A lone aspartate stands out on the helical part of this binding site, an acidic side chain in the company of several arginines and a lysine. It belongs to the target, the HTH-type transcriptional regulator KipR from Achromobacter.

Target sequence: MFNDACGSPRTRVIRCARSRVVPALFPTTTAMSTLKRALAILDLFSLETPVLSAEEIISRLSYSAPTGYRYIRDLTDLGYLLRVTGEGYKLGPRIIELDHLIIDGDPVLGVARPIMREVVDQVGGDVLLSVIHGLRILNIHHERGPDELGIPHGRGRAHPLFRGATAKTIVAFLPRKDQRRLYDAHADEIRDLGLGGTQAEFTGYLDRIRVQGFYLGVGEISPERAGIAVPVFQEDRRVFGALTVTFLATRLNTIAQDKTASLLQSAARRIESLALATRMKELAPAP

The binder is a 64-residue minibinder with two helices.

Starting sequence: GPLDARDPEDRQRLFQIREDLLRIIVALQNRADVAGGDEAARLQAEIDDYQVVVFAIEDDLEAN

In silico complex, binder last:
């Protein structure tokens, strides 16, 4: 049963009566382009392997030596790689410059910082803001609380898709099509984590989180930590990311979970509203 | 009359209908979890009908 604008429940199937013209989706690329092949080099770097030799890069991507050295040279000349002592390369300072522009130009991040600090002051945990892009979940801001939680610095770190309060909250608010795509791509992992042996079971699990409006995760990332996460929305009620408070699991008995979730929800709504207002001001015509 | 996903007010009503349907689905799922046999199967069939409507609404919103 659902209500219409008159408050009367309606149960009939809503089938769009209007003709739908769905534009054909054309691939914008056919095969991996030279640009994509060169940029793939950047994806080889990690906290475990922060420095790679040219030979390691070429071998891992199966490029010819002339092609690989040209890509490395071009990326180095542009500042995306930095040559270090010996024959190694690391990610270069151009990436720092670009991130500075993202930080200073992001209306969501600008309004989120003081609001997240207020949440830290009220709850006493660490507060993280995370975003989803291309089915990758990244932490984009971290306000530390008074406890030493041992959380690595948060900005730029990828988050697992199916563990923890942040990920489960974000995934629960994705459209059905994206949830189905995740299941199709990760069915074995989702089953092994106990989140569903079928697409219907997985979406049912997520629907419960969505209706509750928040998720409490205990020990899912690290056994000594717990987290409460709420969604952060952008236009058209599309999930942008999540706002999460993380705290020592030993505080579960003293944390008022529903009150904390409500505080996070209010903070998320404030971030959304102020980010929209900032965006509208930026789009206004100059005098 | 029919809702037009391109119209801003109708778009908001479609979002609200979707959320109302999701609440119904979860309530039915909770009942199905404690039910057995034939009742659980009937509840699942009703859930499946609502899921079709949710999917159709999301398709319409995405297309426009």
């Amino acid at each position: 049963m659902f209500n219409d604008a008159c408050g009367s429940p309606r149960t009939r199937v809503i089938r769009c009566a209007r003709s739908r013209v769905v534009p054909a989706l054309f691939p914008t690329t056919t095969a991996m382009s030279t640009l994509k092949r060169a940029l793939a080099i950047l994806d080889l770097f990690s906290l475990e392997t922060p420095v790679l030799s040219a030979e390691e890069i070429i071998s891992r991507l199966s490029y010819s030596a002339p092609t690989g050295y040209r890509y490395i040279r071009d990326l180095t000349d542009l500042g995306y790689l930095l040559r270090v002592t010996g024959e190694g390369y690391k990610l270069g300072p151009r990436i720092i410059e670009l991130d500075h522009l993202i930080i200073d130009g992001d209306p969501v991040l600008g309004v989120a910082r003081p609001i997240m600090r207020e949440v830290v002051d009220q709850v006493g945990g660490d507060v993280l803001l995370s975003v989803i892009h291309g089915l990758r979940i990244l932490n984009i801001h971290h306000e530390r609380g008074p406890d030493e939680l041992g959380i690595p610095h948060g900005r730029g770190r990828a988050h697992p898709l199916f563990r923890g309060a942040t990920a489960k909250t974000i995934v629960a608010f994705l459209p059905r099509k994206d949830q189905r795509r995740l299941y199709d791509a990760h069915a074995d992992e989702i089953r092994d984590l106990g989140l569903g042996g079928t697409q219907a079971e997985f979406t049912g699990y997520l629907d419960r989180i969505r209706v509750q409006g928040f998720y409490l995760g205990v020990g899912e990332i690290s056994p000594e930590r717990a987290g409460i996460a709420v969604p952060v929305f952008q236009e058209d009620r599309r999930v942008f990311g999540a706002l999460t408070v993380t705290f020592l699991a030993t505080r579960l008995n003293t944390i008022a979970q529903d009150k904390t979730a409500s505080l996070l929800q209010s903070a998320a709504r404030r971030i959304e509203s102020l980010a929209l207002a900032t965006r509208m001001k930026e789009l206004a015509p100059a005098p | 009359g029919p809702l037009d996903a391109r119209d801003p007010e109708d778009r908001q009503r479609l979002f609200q209908i979707r959320e109302d349907l999701l609440r119904i689905i979860v309530a039915l799922q909770n009942r199905a979890d404690v039910a057995g046999g034939d009742e659980a199967a009937r509840l699942q069939a009703e859930i499946d009908d609502y899921q079709v409507v949710v999917f159709a609404i999301e398709d319409d919103l995405e297309a426009n």

All structures here are computed, and every outcome comes from a predicted interface score, not a measurement. Each variant is made from the best design so far, called the parent, and compared with it. Mutations are always in the binder, and residues numbered above 64 are always the target's.

What does Leu22Met, in the binder's first helix, do to the starting design?

Result: The variant is inferior by the score and is dropped. Methionine is longer and more flexible than leucine, but neither design can be placed reliably on the target, so contacts cannot explain the difference.

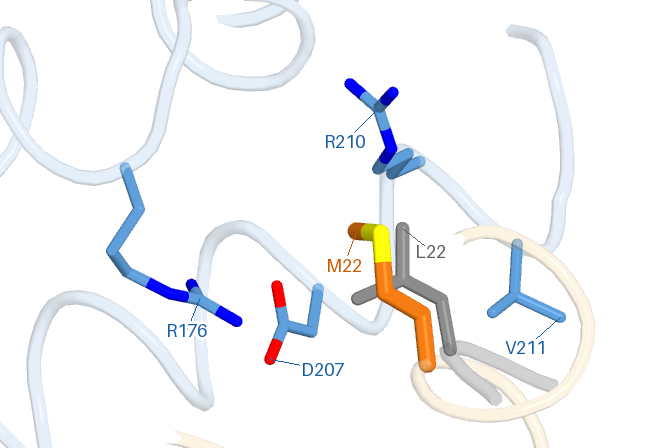
Leu22Met near target Arg176, Asp207, Arg210 and Val211, with the old side chain gray, the new one orange and the target's residues blue. In every panel, a dashed line is a polar contact in that particular model; the description keeps to bonds found in a majority of the models.

How does Gln12Glu, which turns an amide in the first helix into an acid, compare?

Result: By the score it is superior, and it becomes the parent. The binder now has a credible modelled position, in which Glu12 forms a salt bridge with the target's Arg237. Glutamine and glutamate are almost the same size, so the new charge is the likely cause.

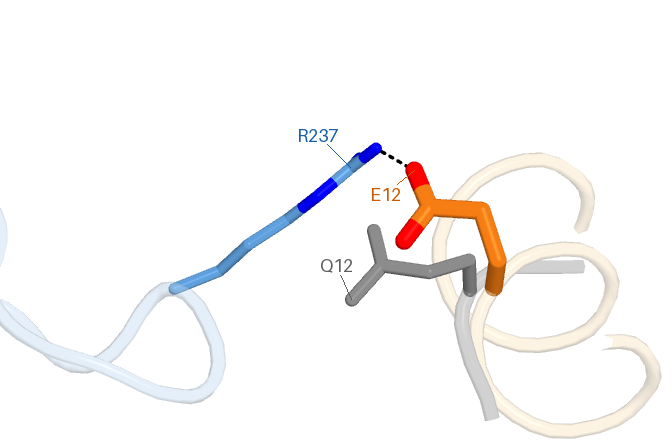
Gln12Glu beside target Arg237.

What if Leu22Trp in the first helix is paired with Glu58Met in the second?

Result: The pair is inferior by the score, and the parent stays. In the parent, Leu22 rests against Arg210, while Glu58 lies along Arg176 and hydrogen bonds to its backbone. The variant has no dependable placement. Tryptophan may be too bulky here, but either mutation could be responsible.

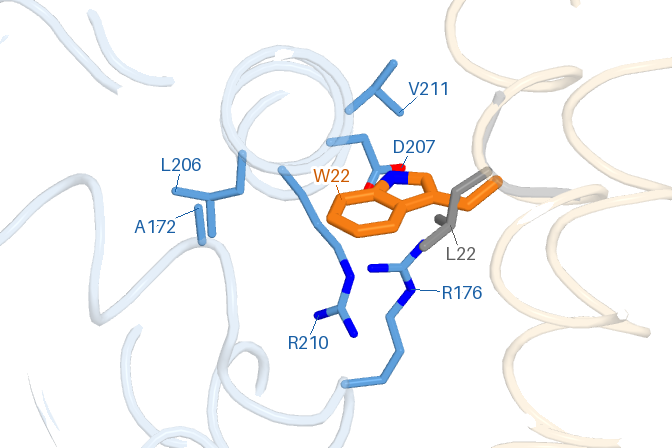
Leu22Trp, with the variant laid onto the parent's pose, near target Arg176, Leu206, Asp207, Arg210 and Val211.

How does the design respond to Gln29Met, further along the first helix?

Result: This variant is far superior by the score, and Met29 is carried forward. Gln29 touches Arg208, whereas methionine sits against both Arg208 and Gly204. Glycine leaves room on a helix surface, and a flexible nonpolar side chain probably fills it while covering the arginine's hydrocarbon stem.

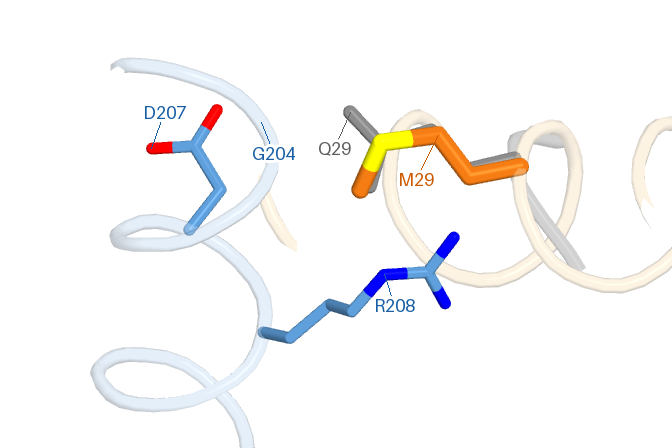
Gln29Met with target Gly204, Asp207 and Arg208.

What happens when Gln51Trp puts an aromatic side chain on the second helix?

Result: It is far inferior by the score and is set aside. Gln51 hydrogen bonds to Arg176 and to Asp207, the lone aspartate. Tryptophan presses against both, and against Thr203, but makes neither bond.

Elsewhere, Leu22 leaves Arg210, Phe55 leaves Arg176, and Glu58 trades its bond to the Arg176 backbone for a salt bridge with that residue. The large ring seems to sacrifice polar contacts and unsettle the surrounding fit.

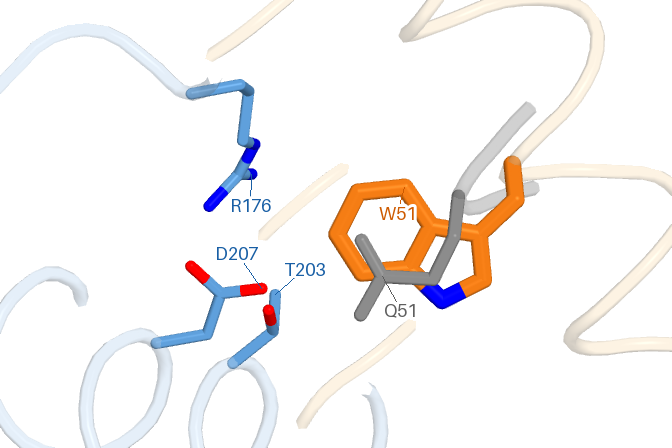
Gln51Trp with target Arg176, Thr203 and Asp207.

And Phe55Asp, which exchanges a ring on the second helix for a short acid?

Result: The score is about level, so the parent keeps Phe55. The ring lies against Arg176 and Arg180, while aspartate forms a salt bridge with Arg180. Hydrogen bonds from Asn30 to Arg208 and from Gln51 to Asp207 also disappear. The new charge pair may roughly offset these losses.

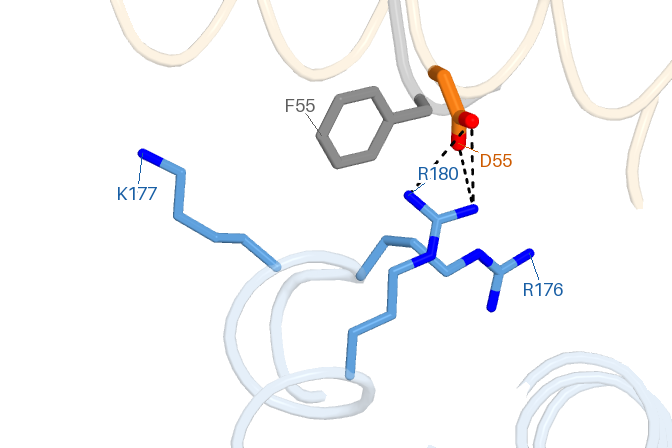
Phe55Asp with target Arg176, Lys177 and Arg180.

What does an aspartate do in the first helix, as Met29Asp?

Result: The variant is far inferior by the score, and Met29 stays. Where methionine covers Gly204 and Arg208 in the parent, aspartate leaves the binder without a trustworthy position. Although an arginine is close, this spot appears to prefer length and nonpolar surface to a short, charged group.

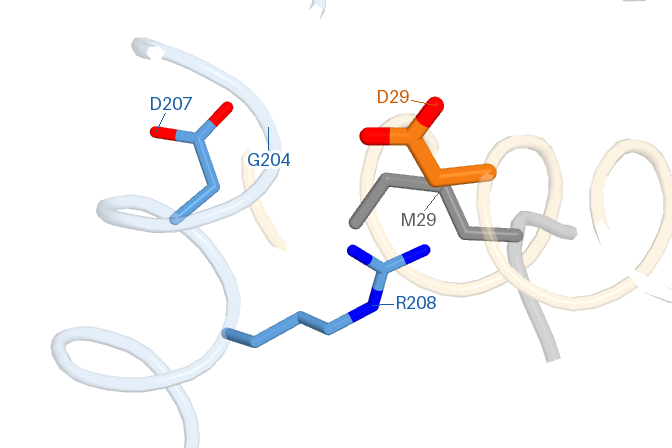
Met29Asp with target Gly204, Asp207 and Arg208.

How do Met29Gln and Gln51Asp, one on each helix, fare together?

Result: Together they are inferior by the score, and neither is kept. Gln29 retains the contact with Arg208 but gives up Gly204. Asp51 replaces glutamine's hydrogen bonds to Arg176 and Asp207 with salt bridges to Arg176 and Arg180. Undoing the favorable methionine plausibly explains the decline, so the effect of Asp51 alone remains unknown.

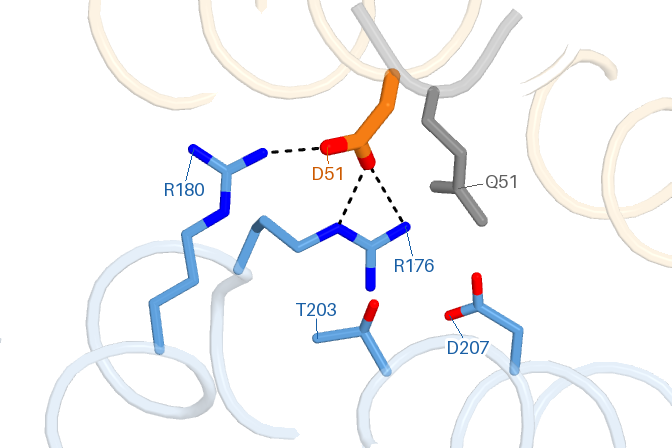
Gln51Asp with target Arg176, Arg180, Thr203 and Asp207.

What comes of Val26Glu, in the first helix?

Result: By the score this is far inferior, and valine remains. Val26 nestles against Asp207, Arg208 and Val211, but with glutamate no convincing arrangement emerges. A longer, charged side chain probably fits poorly beside Val211 and may be repelled by Asp207.

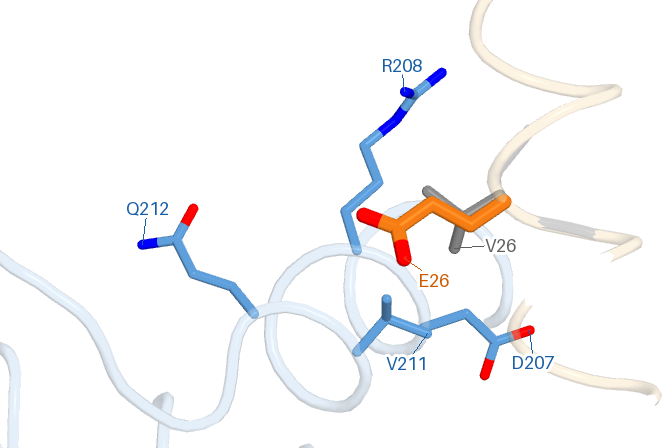
Val26Glu, with the variant laid onto the parent's pose, near target Asp207, Arg208, Val211 and Gln212.

What is the effect of shortening a second-helix side chain with Glu58Ala?

Result: The variant is superior by the score and becomes the parent. Alanine still touches Arg176, though it loses glutamate's hydrogen bond to that residue's backbone. The binder's Glu62 takes over the bond and meets Pro175, giving up a salt bridge with Lys177. Phe55 also reaches Thr203, while Leu22 parts from Arg210. The smaller residue may let the second helix settle more comfortably.

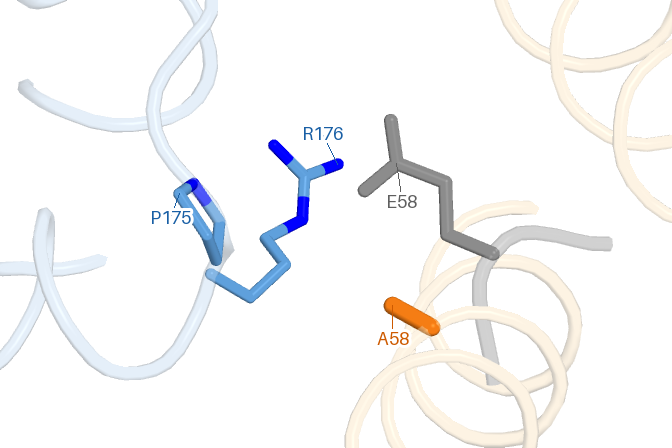
Glu58Ala with target Pro175 and Arg176.

How does Ala32Arg, which adds a positive charge to the first helix, compare?

Result: It is about equal by the score and is not adopted. Ala32 has no lasting contact with the target, and arginine comes near the similarly charged Arg208. Any repulsion seems to cost little, perhaps because both side chains can move.

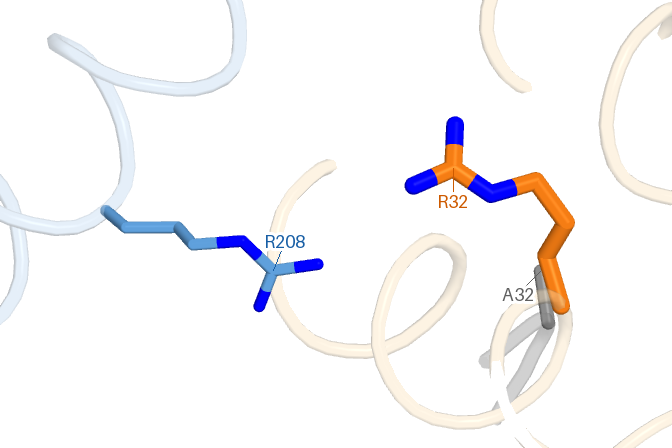
Ala32Arg beside target Arg208.

What if Glu19Gln turns a first-helix acid into an amide?

Result: This variant is far inferior by the score, so Glu19 stays. Glutamate forms a salt bridge with Arg210, whereas glutamine only grazes Arg210 and Val211. Leu22 regains its contact with Arg210 without making up the loss. With the shape nearly unchanged, the missing charge is the likely explanation.

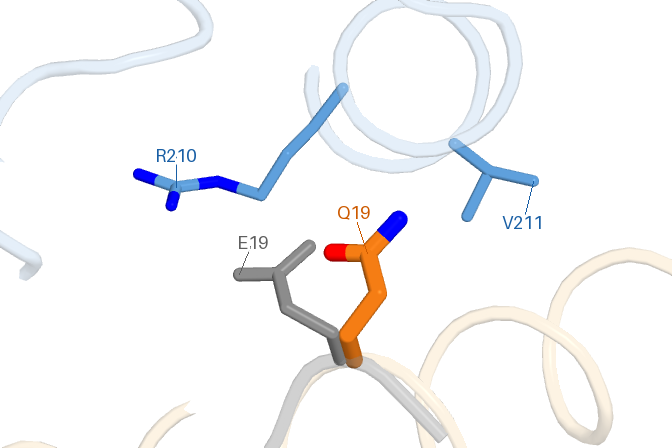
Glu19Gln with target Arg210 and Val211.

How does Gln16Asp in the first helix fare alongside Gln51Tyr in the second?

Result: The combination is superior by the score, and both mutations are carried forward. Gln16 has no consistent partner, while Asp16 joins Glu12 in pairing with Arg237. Tyr51 gives up glutamine's hydrogen bond to Arg176, keeps one to Asp207, and lies against Thr203 and Asp207. Val26 loses its contact with Asp207.

Unlike tryptophan, tyrosine adds a ring here while preserving a polar link. That may matter, but neither mutation is tried alone, so the credit cannot be divided.

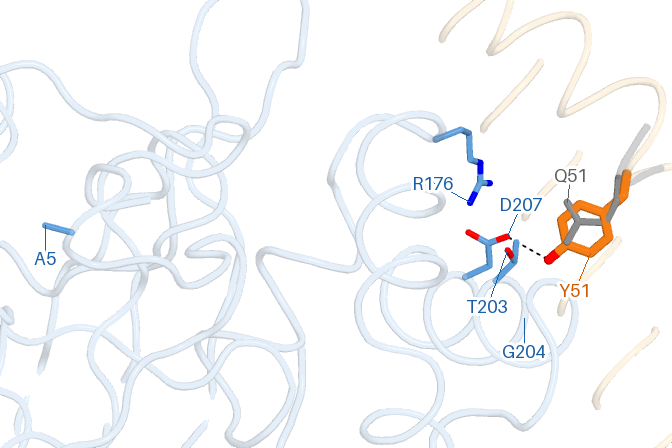
Gln51Tyr with target Arg176, Thr203, Gly204 and Asp207.

What about Glu12Asp and Phe15His, a turn apart on the first helix?

Result: The score is essentially unchanged, and the parent stays. Asp12 preserves the salt bridge with Arg237 and adds a backbone hydrogen bond with it. Phe15 rests on Asp236 and Arg237, while histidine stays against Arg237 and hydrogen bonds to both the side chain and backbone of Asp236. The added bonds may simply replace those that polar groups would make with water.

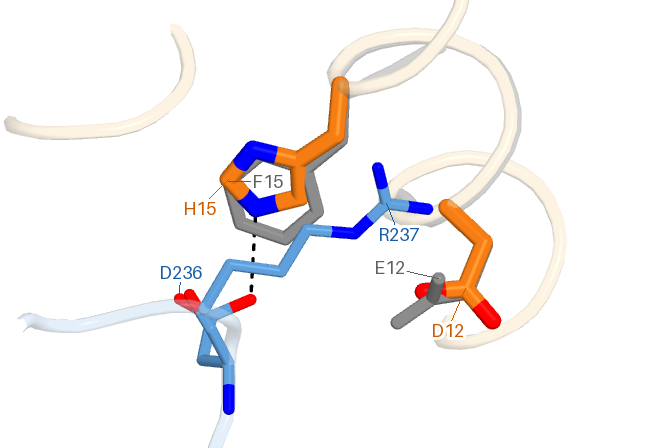
Phe15His and Glu12Asp with target Asp236 and Arg237.

What follows from Asp49Arg in the second helix, together with Asn64His in the binder's tail?

Result: Variant and parent are comparable by the score, and neither mutation is kept. Neither position engages the target steadily before or after, which fits the lack of change.

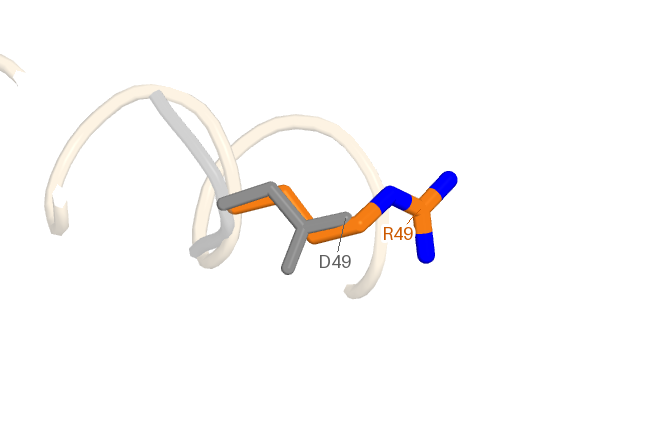
Asp49Arg, with no target residue close enough to be drawn.

The best design overall carries Gln12Glu, Gln16Asp, Gln29Met, Gln51Tyr and Glu58Ala. It is far superior to the start by the score, and its interface is predicted with confidence.

Final sequence: GPLDARDPEDRERLFDIREDLLRIIVALMNRADVAGGDEAARLQAEIDDYYVVVFAIADDLEAN

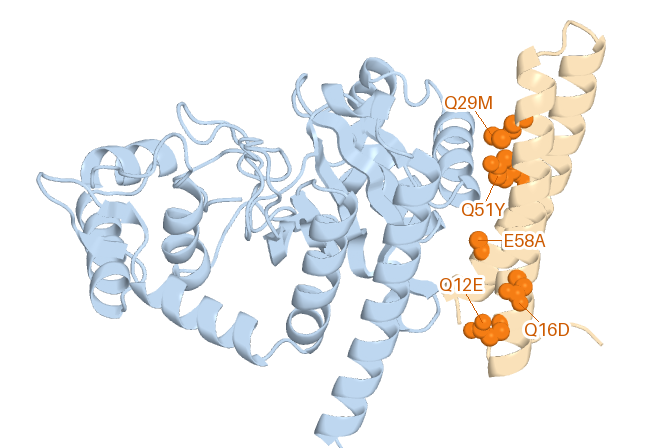
The whole final complex, with the target pale blue, the binder pale orange and the side chains that differ from the start as orange spheres.

Against this target, the predictions favor acids placed opposite particular arginines. The clearest cases are binder position 12 with Arg237 and position 19 with Arg210. In the final model, Asp16, Asp33 and Asp59 also pair with Arg237, Arg208 and Arg180 respectively, and the binder's Arg11 pairs with Asp236.

Over the target's Gly204, Arg208 and Val211, they favor nonpolar side chains: valine at 26 and methionine at 29, with leucine retained nearby at 22. On the second helix, they favor a small residue at 58 and, apparently, a side chain at 51 that hydrogen bonds to Asp207, such as glutamine or tyrosine. Positions 15 and 55 tolerate the polar replacements tried, and the mutations at 32, 49 and 64 make little difference.

For predicted binding, the things to avoid are an acid at 26 or 29, tryptophan at 51, and a neutral amide in place of the acid at 12 or 19.